Researcher: The target is the ribosomal processing cysteine protease Prp from Acidaminococcus.

Target sequence: MIAVDIYYNRHGRIRRYRVSGHAEYNPEGFDEVCYAVSLNTQVAANGLNEVLHRKVDYSIDQEDGSLAVRLVDEPDAKTDAVLKTMVCGLRHLQKTYSQDYLMIKEHRR

Starting minibinder: MTLEEFAKELEEKFDEEDVEKIKKMGQEMAEEFKKENDDDDDDDDDDEEVKELVEGHNLAIAALIFPGSDKEEFKEIGDIALDFFKKS

Modelled complex:
């Protein structure tokens, strides 16, 4: 199972997220669930850093592949549009492949 | 790469009918999320860059989850999407 943790600030905007675990959708080869989640979350991080030019603190554990992404500065409407698009994508992935492979956890202040 | 160029590369990977369904699904994802988050709408309307980024993101995910689990298509779609978002 993959877990994606979404962290909101007091205004309801996303300030960071974390991707951990393994889907085990196809343990013998190419795991499209793992790939799709990885793509969705990497595209979001690139949107923040390379397109919107926001400072992003991120780390990837090369041994287990976990990803932590955090906005250095206060979220705003533009960063939130990108990150909520990512959350929408995660919900569609979960609907497509079932809750057996992808869990979305929301953390509000 | 532009959103139009990205869409054109997807047309090379899918049947024309499927491309239209994928584009529609991506647009519906964007509209559905905006309706759910009404208090964010006013700030996004004036920024074409953000709008294009959101549309490209939704299009990429729609293409990825579209029925057609060919492993090679999955990886190819992913590569095209990552190239779009690098904007070198």
């Amino acid at each position: 199972m993959i877990a994606v943790d979404i962290y909101y600030n007091r205004h309801g905007r996303i300030r960071r997220y974390r991707v951990s675990g393994h889907a085990e959708y196809n343990p013998e080869g190419f795991d499209e669930v793992c790939y799709a989640v990885s793509l969705n979350t990497q595209v979001a991080a690139n949107g923040l850093n390379e397109v919107l030019h926001r400072k992003v603190d991120y780390s990837i554990d090369q041994e287990d592949g976990s990803l932590a992404v955090r906005l250095v500065d206060e979220p705003d409407a533009k960063t939130d549009a990108v990150l909520k698009t990512m959350v929408c994508g995660l919900r569609h992935l979960q609907k497509t492949y079932s809750q057996d492979y992808l869990m979305i956890k929301e953390h509000r202040r | 790469m532009t959103l139009e160029e990205f869409a054109k590369e997807l047309e090379e990977k899918f049947d024309e009918e499927d491309v239209e369904k994928i584009k529609k699904m991506g647009q519906e994802m964007a509209e559905e999320f905006k309706k759910e988050n009404d208090d964010d709408d006013d700030d996004d309307d004036d920024d074409e860059e953000v709008k294009e980024l959101v549309e490209g993101h939704n299009l990429a995910i729609a293409a990825l989850i579209f029925p057609g689990s060919d492993k090679e298509e999955f990886k190819e779609i992913g590569d095209i999407a990552l190239d779009f978002f690098k904007k070198s």

Modeller: Every structure and binding outcome here is a prediction from modelling, not a measurement.

Researcher: Does Glu36Asp + Phe74Arg + Leu82Gln in the binder hold the target more firmly than the starting design does?

Modeller: No, far less firmly, the prediction says, and no reliable pose emerges. Glu36 only grazes the target's Arg91, but Phe74 lies against its Phe30, Glu32 and Tyr35, and Leu82 against its Leu39. Making both greasy side chains polar plausibly costs that packing. The start remains the working design.

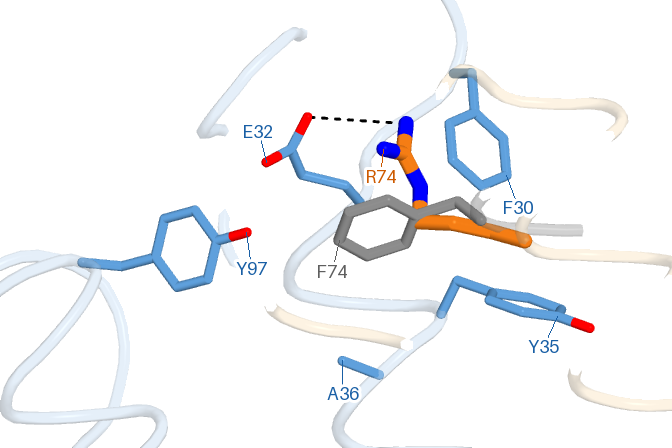
Phe74Arg near the target's Phe30, Glu32 and Tyr35, with the old side chain gray, the new one orange and target residues blue. Each close-up shows one of several predicted models, with close polar atoms joined by dashes; the text goes by what most predictions agree on, which may be fewer bonds.

Researcher: What happens to binding with Asp47Glu + Glu49Met + His57Phe + Ile65Met?

Modeller: Predicted binding gets much weaker, with no dependable placement. His57, in the binder's third helix, hydrogen-bonds to the target's Asn40 amid its Val43, Ala44, Thr85 and Met86. Phenylalanine cannot make that bond. It is only a suspect, since Asp47's salt bridge to target Lys78 may also suffer.

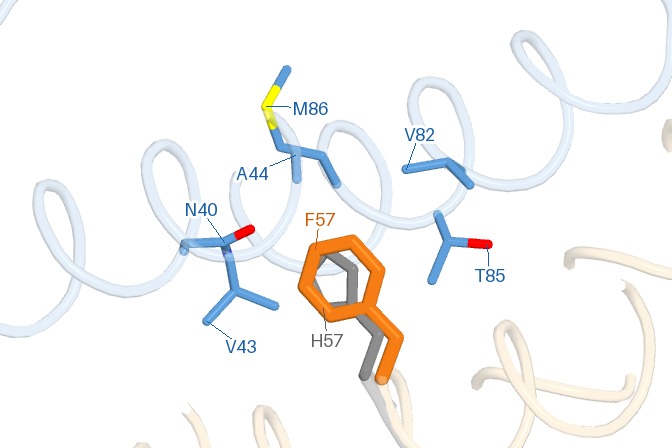
His57Phe among the target's Asn40, Val43, Thr85 and Met86.

Researcher: Would Phe33Gln + Asp43Met + Ser69Tyr + Lys75Trp tighten or loosen the grip?

Modeller: Likely neither, by the prediction. Position 33 trades packing on the target's Lys84 for contact and a hydrogen bond with its Thr85. Met43 reaches target Ala77, Trp75 adds target Tyr35 to Phe30, and position 69 still has no steady partner. The new contacts bring no net gain, so the working design stays.

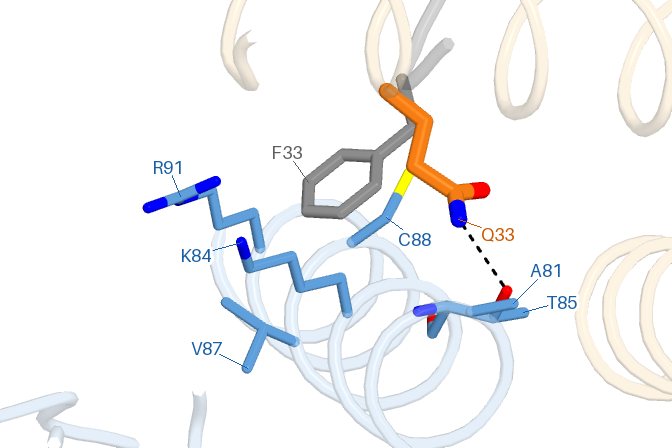
Phe33Gln beside the target's Lys84 and Thr85.

Researcher: Tell me whether Phe33Met + Val50Ala + Leu53Glu + Asn58Asp affects binding.

Modeller: It seems to: modelled binding weakens sharply, and the pose becomes uncertain. Leu53 rests on the target's Gly47, Val51 and Val82, a nonpolar patch where burying glutamate would probably be costly. Alanine at 50 also offers less surface to target Lys78.

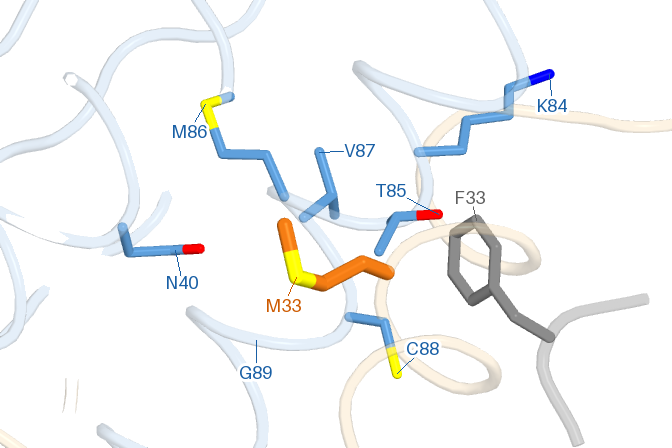
Phe33Met, laid onto the earlier design's pose, near the target's Lys84, Thr85 and Cys88.

Researcher: I'm curious whether Leu64Val + Ser69Glu + Phe85Leu + Lys86Leu binds more firmly than the working design.

Modeller: No, the prediction is far weaker, without a trustworthy complex. Leu64 meets the target's Ala36 and Leu39, and Phe85 covers its Val43. Both replacements are hydrophobic but smaller, so they may leave gaps. Ser69 and Lys86 have little contact to lose.

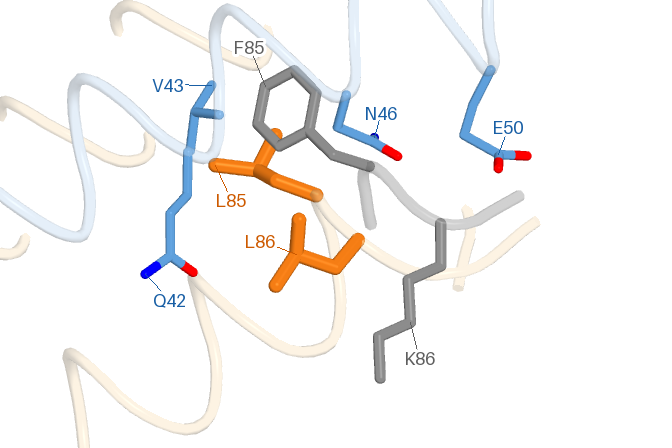
Phe85Leu and Lys86Leu near the target's Val43, Asn46 and Glu50.

Researcher: What if we go with Phe33Glu + Asn58Thr + Ile65Gln + Lys75Phe?

Modeller: Computed binding falls a long way, and no clear arrangement forms. Ile65 touches the target's Leu93, a poor partner for glutamine's amide. Glutamate at 33 also puts a charge where the similarly shaped glutamine appeared in a neutral candidate. Either could contribute.

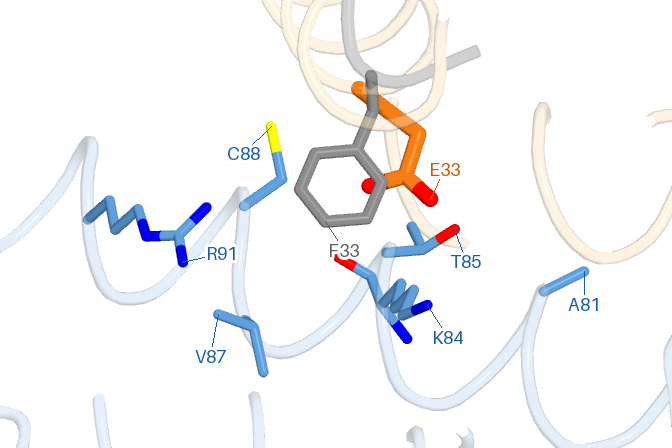
Phe33Glu near the target's Lys84, Cys88 and Arg91.

Researcher: Would Met29Leu + Ile61Val + Leu64Ile tighten or loosen the hold?

Modeller: Loosen it greatly in the model, leaving the pose unresolved. Met29 lies on the target's Cys88 and His92, Ile61 on its Asn40, and Leu64 on its Ala36 and Leu39. These swaps only shorten or rebranch hydrophobic side chains, which suggests that shape matters as well as greasiness.

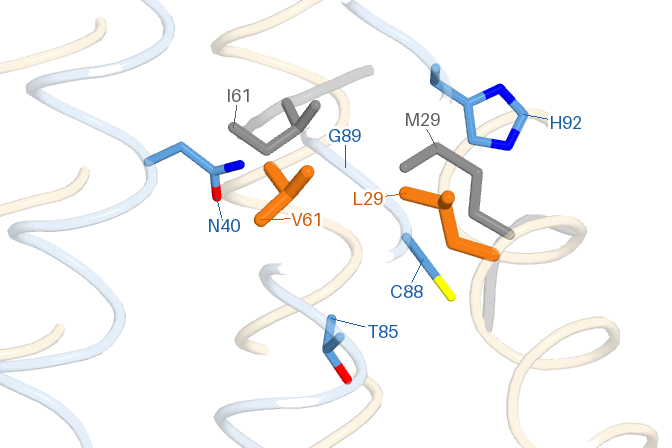
Met29Leu and Ile61Val near the target's Asn40, Cys88 and His92.

Researcher: Does Val54Met + His57Pro + Asn58Leu + Lys71Pro affect binding?

Modeller: It appears to: predicted binding is much poorer, with no credible docking. Proline lacks a backbone NH and can disrupt helices, and here it enters both the third and fourth. It also removes His57's bond to target Asn40, while methionine may crowd the spot where Val54 meets target Ala81.

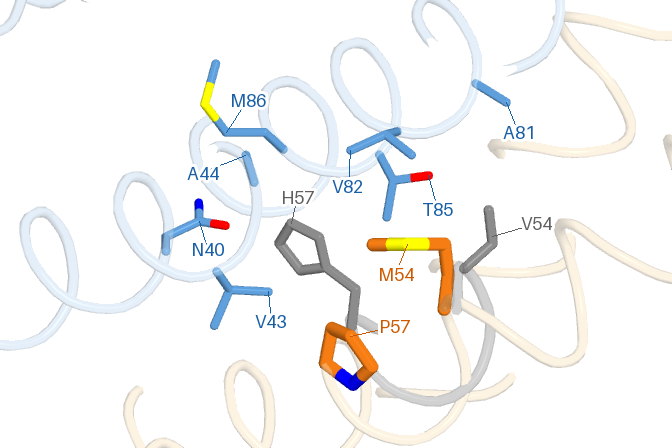
His57Pro and Val54Met near the target's Asn40, Ala81 and Thr85.

Researcher: Is the target held more firmly with Leu53Asn + Ile61His + Leu82Tyr + Phe85Ile?

Modeller: No, far less firmly as modelled, and the binder finds no definite position. Asparagine at 53 brings polarity to the target's Val51 and Val82. Rings at 61 and 82 may fit badly against its Asn40 and Leu39, and its Val43 loses an aromatic partner. These effects can't be separated.

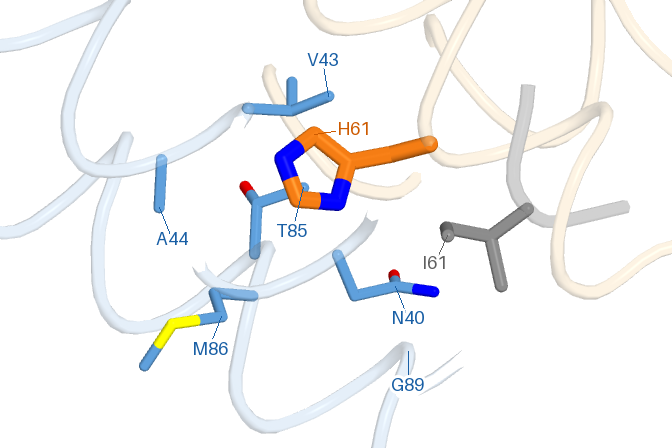
Ile61His near the target's Asn40, Thr85 and Gly89.

Researcher: What happens with Val54Leu + Leu64Tyr + Ile65Trp + Phe74Val?

Modeller: Binding is expected to weaken greatly, and the complex is poorly defined. Leu64 and Ile65 already meet the target's Ala36, Leu39 and Leu93, so large rings may overfill that space. Valine at 74 could have the opposite problem, falling short of target Phe30.

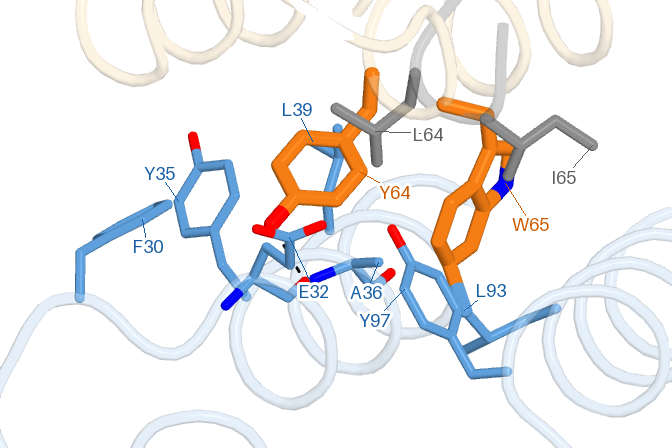
Leu64Tyr and Ile65Trp near the target's Tyr35, Ala36, Leu39 and Leu93.

Researcher: Would Val54Ala + Lys71Leu + Lys75Glu + Phe85Tyr tighten or loosen the grip?

Modeller: Loosen it severely, says the model, with no convincing pose. Alanine offers the target's Ala81 less packing, tyrosine brings a hydroxyl toward its Val43, and both lysines touching its Phe30 are replaced. The old contacts don't single out a cause.

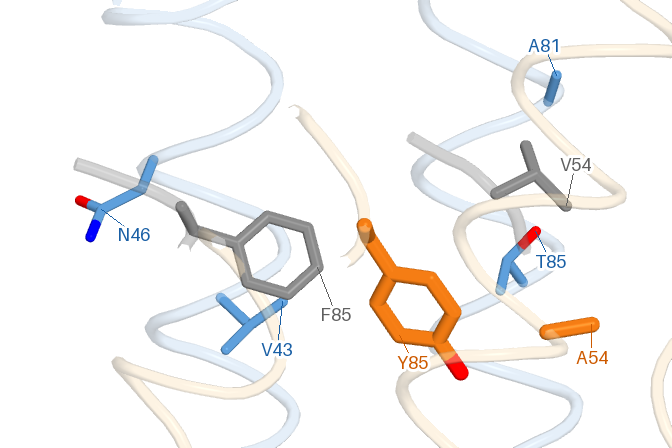
Phe85Tyr and Val54Ala, laid onto the earlier design's pose, near the target's Val43 and Ala81.

Researcher: Tell me whether Asp38Ala + Glu49Thr + Phe74Leu affects binding.

Modeller: It seems to: predicted binding improves, and this becomes the working design. Leu74 keeps the target's Phe30 but gives up its Glu32 and Tyr35. Thr49 only brushes target Val51, which Glu49 packed against, and position 38 has no steady contact either way. The contacts don't explain the gain, though removing acids might ease repulsion within this very acidic binder.

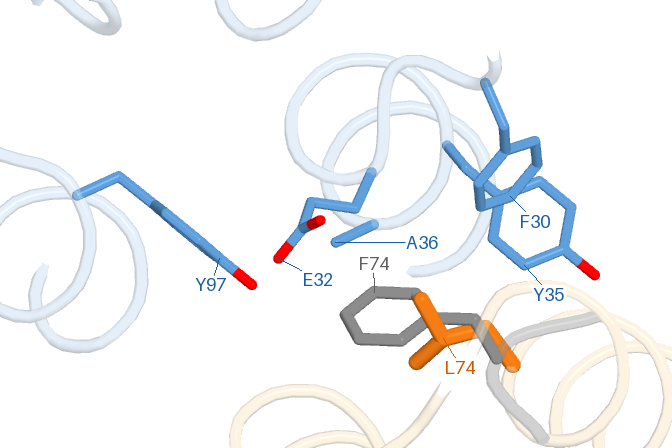
Phe74Leu beside the target's Phe30, Glu32 and Tyr35.

Researcher: Does Met29Ser + Asp44Ile + Asn58Gln + Lys71Val bind more firmly than the new working design?

Modeller: No, far less firmly in the prediction, and its placement is unreliable. Serine is probably too short to replace Met29 against the target's His92, and valine at 71 may not reach its Phe30 as lysine does. Asp44 and Asn58 only skim the target.

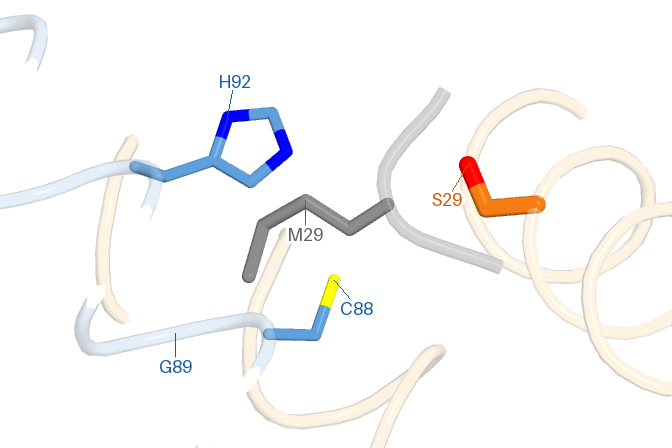
Met29Ser, laid onto the earlier design's pose, near the target's Cys88, Gly89 and His92.

Researcher: What happens to binding with Gln27Lys + Phe33Val + Asn37Met + Asp40Gln?

Modeller: It improves in the model, so these changes carry forward. Val33 meets the target's Lys84, Thr85 and Cys88, where phenylalanine met Ala81 and Lys84. Asn37 hardly touched the target, but Met37 lies on its Asp80 and Ala81. Gln40 gains a hydrogen bond to that Asp80, and Met29 regains target Cys88, while position 27 has no steady contact. Together, the changes may seat the binder's second helix more closely.

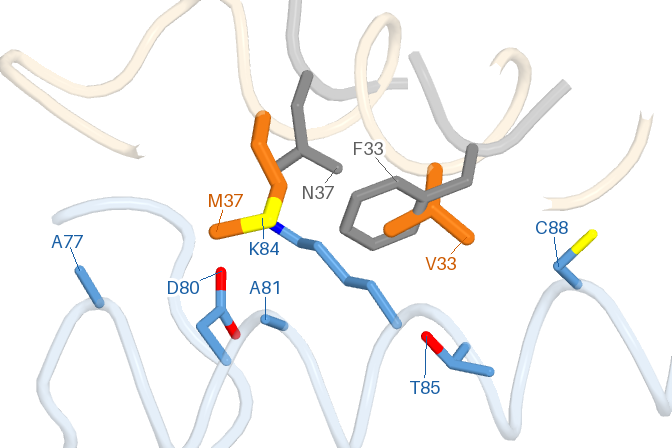
Phe33Val and Asn37Met along the target's Asp80, Ala81, Lys84, Thr85 and Cys88.

Researcher: Would Val33Leu + Thr49Phe + Asn58Ser tighten or loosen the grip?

Modeller: Loosen it, as computed, so the working design stands. Leu33 keeps valine's partners, Ser58 still just grazes target Thr85, and Phe49 reaches target Leu52 and Lys78. Although binder Asp46 gains a salt bridge to that lysine, binder Glu32 loses target Cys88 and its hydrogen bond to His92, and Met37 loses target Asp80. Added bulk may be shifting the second helix.

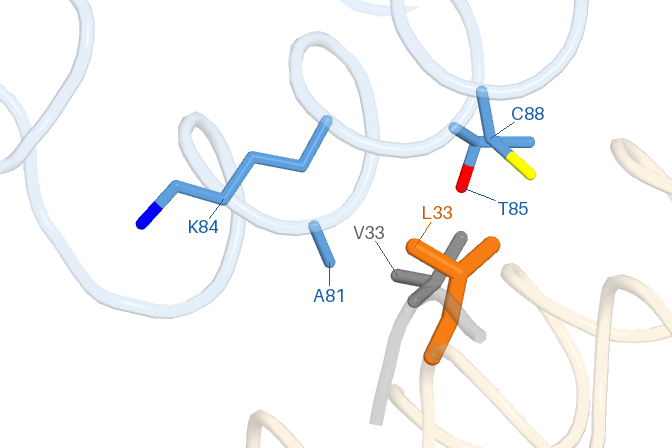
Val33Leu against the target's Lys84, Thr85 and Cys88.

Researcher: Does Val33Tyr + Met37Lys + His57Arg + Phe85Asn affect binding?

Modeller: It seems to: the predicted hold is far weaker, with no settled pose. Arginine would push a long, charged chain into His57's largely nonpolar surroundings, and asparagine is a poor cover for the target's Val43. The packing that Val33 and Met37 just brought may go too.

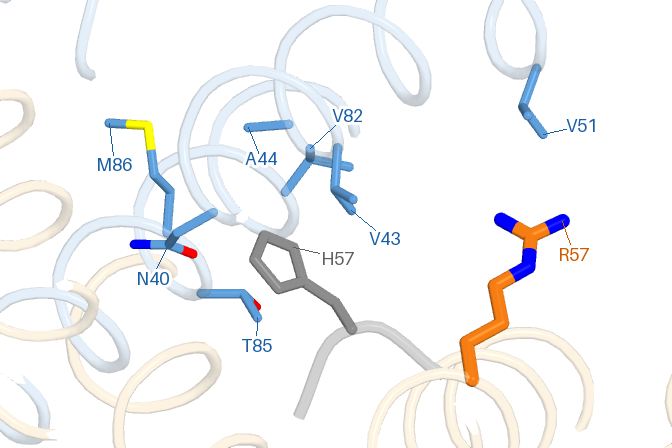
His57Arg, laid onto the earlier design's pose, among the target's Asn40, Val43, Thr85 and Met86.

Researcher: Does Met29Ser + Glu32Lys + Ile65Val + Phe85Arg leave the target bound more firmly?

Modeller: No, much less firmly by prediction, and the fit is indeterminate. Binder Met29 and Glu32 both rest on the target's Cys88 and His92. Serine shortens one, and lysine reverses the other's charge, probably breaking its hydrogen bond. Valine trims the side chain facing target Leu93 and Thr96, and arginine puts charge by target Val43.

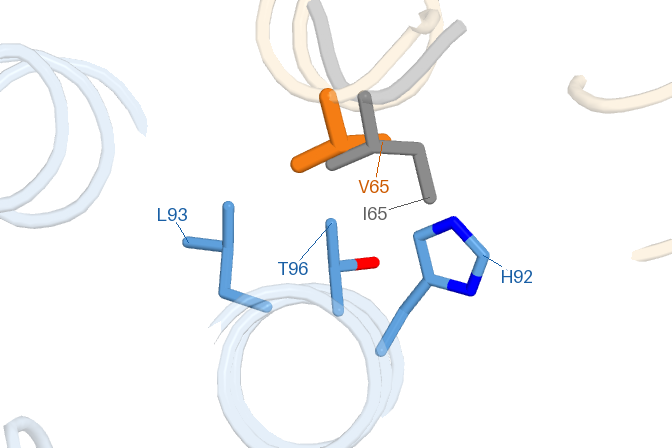
Ile65Val near the target's His92, Leu93 and Thr96.

Researcher: What happens if we go with Glu52Met + Ile61Met + Lys71Glu + Lys75Glu?

Modeller: Predicted binding improves, making this the working design. Met61 keeps the target's Asn40 and reaches its Leu93, perhaps because methionine is longer and more flexible than isoleucine. Glu71 and Glu75 both keep target Phe30, and position 75 trades a backbone hydrogen bond to target Tyr35 for packing against it. Met52 newly brushes target Val51, binder Leu53 gains Val82, and binder Leu64 gains Tyr35. Lys75Glu also appeared in a much weaker candidate, so its companions evidently matter.

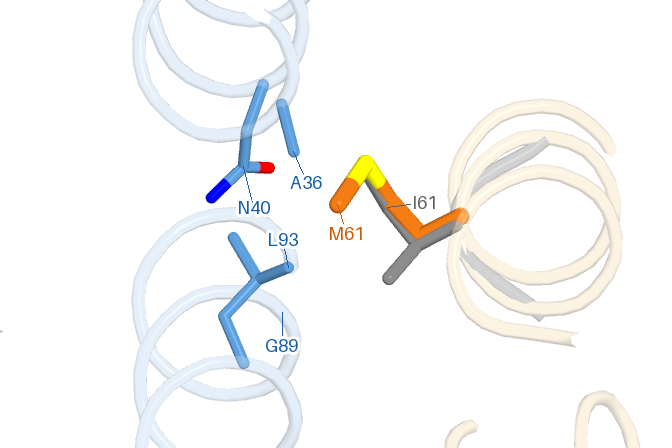
Ile61Met near the target's Asn40 and Leu93.

Researcher: Which design is best overall?

Modeller: This one, predicted to bind far better than the start, with a confidently modelled interface. It carries Asp38Ala + Glu49Thr + Phe74Leu, then Gln27Lys + Phe33Val + Asn37Met + Asp40Gln, then Glu52Met + Ile61Met + Lys71Glu + Lys75Glu.

Final sequence: MTLEEFAKELEEKFDEEDVEKIKKMGKEMAEEVKKEMADQDDDDDDDETVKMLVEGHNLAMAALIFPGSDEEELEEIGDIALDFFKKS

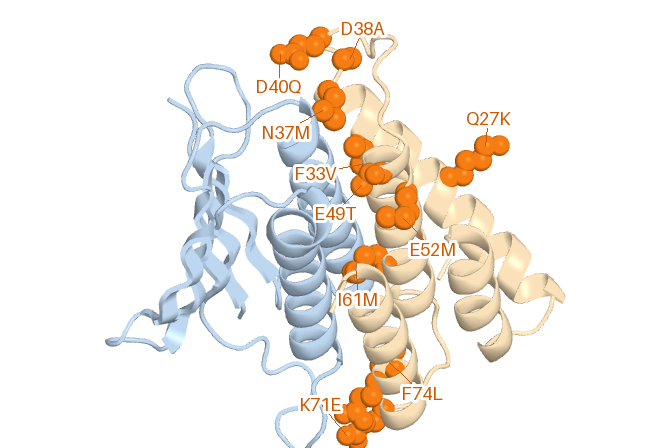
The final complex, with the target pale blue, the binder pale orange and side chains that differ from the start as orange spheres.

Researcher: What does this target want from a binder?

Modeller: The predictions favor closely fitted, mostly hydrophobic packing with a few polar anchors, though no change is tested alone. In the binder's third helix, they favor His57 bonded to target Asn40, and flexible Met61 reaching Asn40 and Leu93. Around them sit aliphatic Val50, Leu53, Val54, Leu64 and Ile65, covering the target's Lys78, Val51, Ala81, Leu39 and Leu93 respectively.

In the second helix, they favor compact Val33 and long Met29 and Met37 along the target's stretch from Asp80 to His92. Binder Glu32 hydrogen-bonds to His92, while binder Glu36 and the loop's Asp47 form salt bridges to target Arg91 and Lys78. In the fourth helix, Leu82 and Phe85 cover target Leu39 and Val43, while Leu74 and the glutamates at 71 and 75 meet target Phe30.

The predictions argue against replacing binder His57, putting polar groups at 53 or 85, shortening Met29, resizing 54, 64 or 65, and placing proline in the helices. Extra contacts alone are not enough, particularly when the second helix loses its own.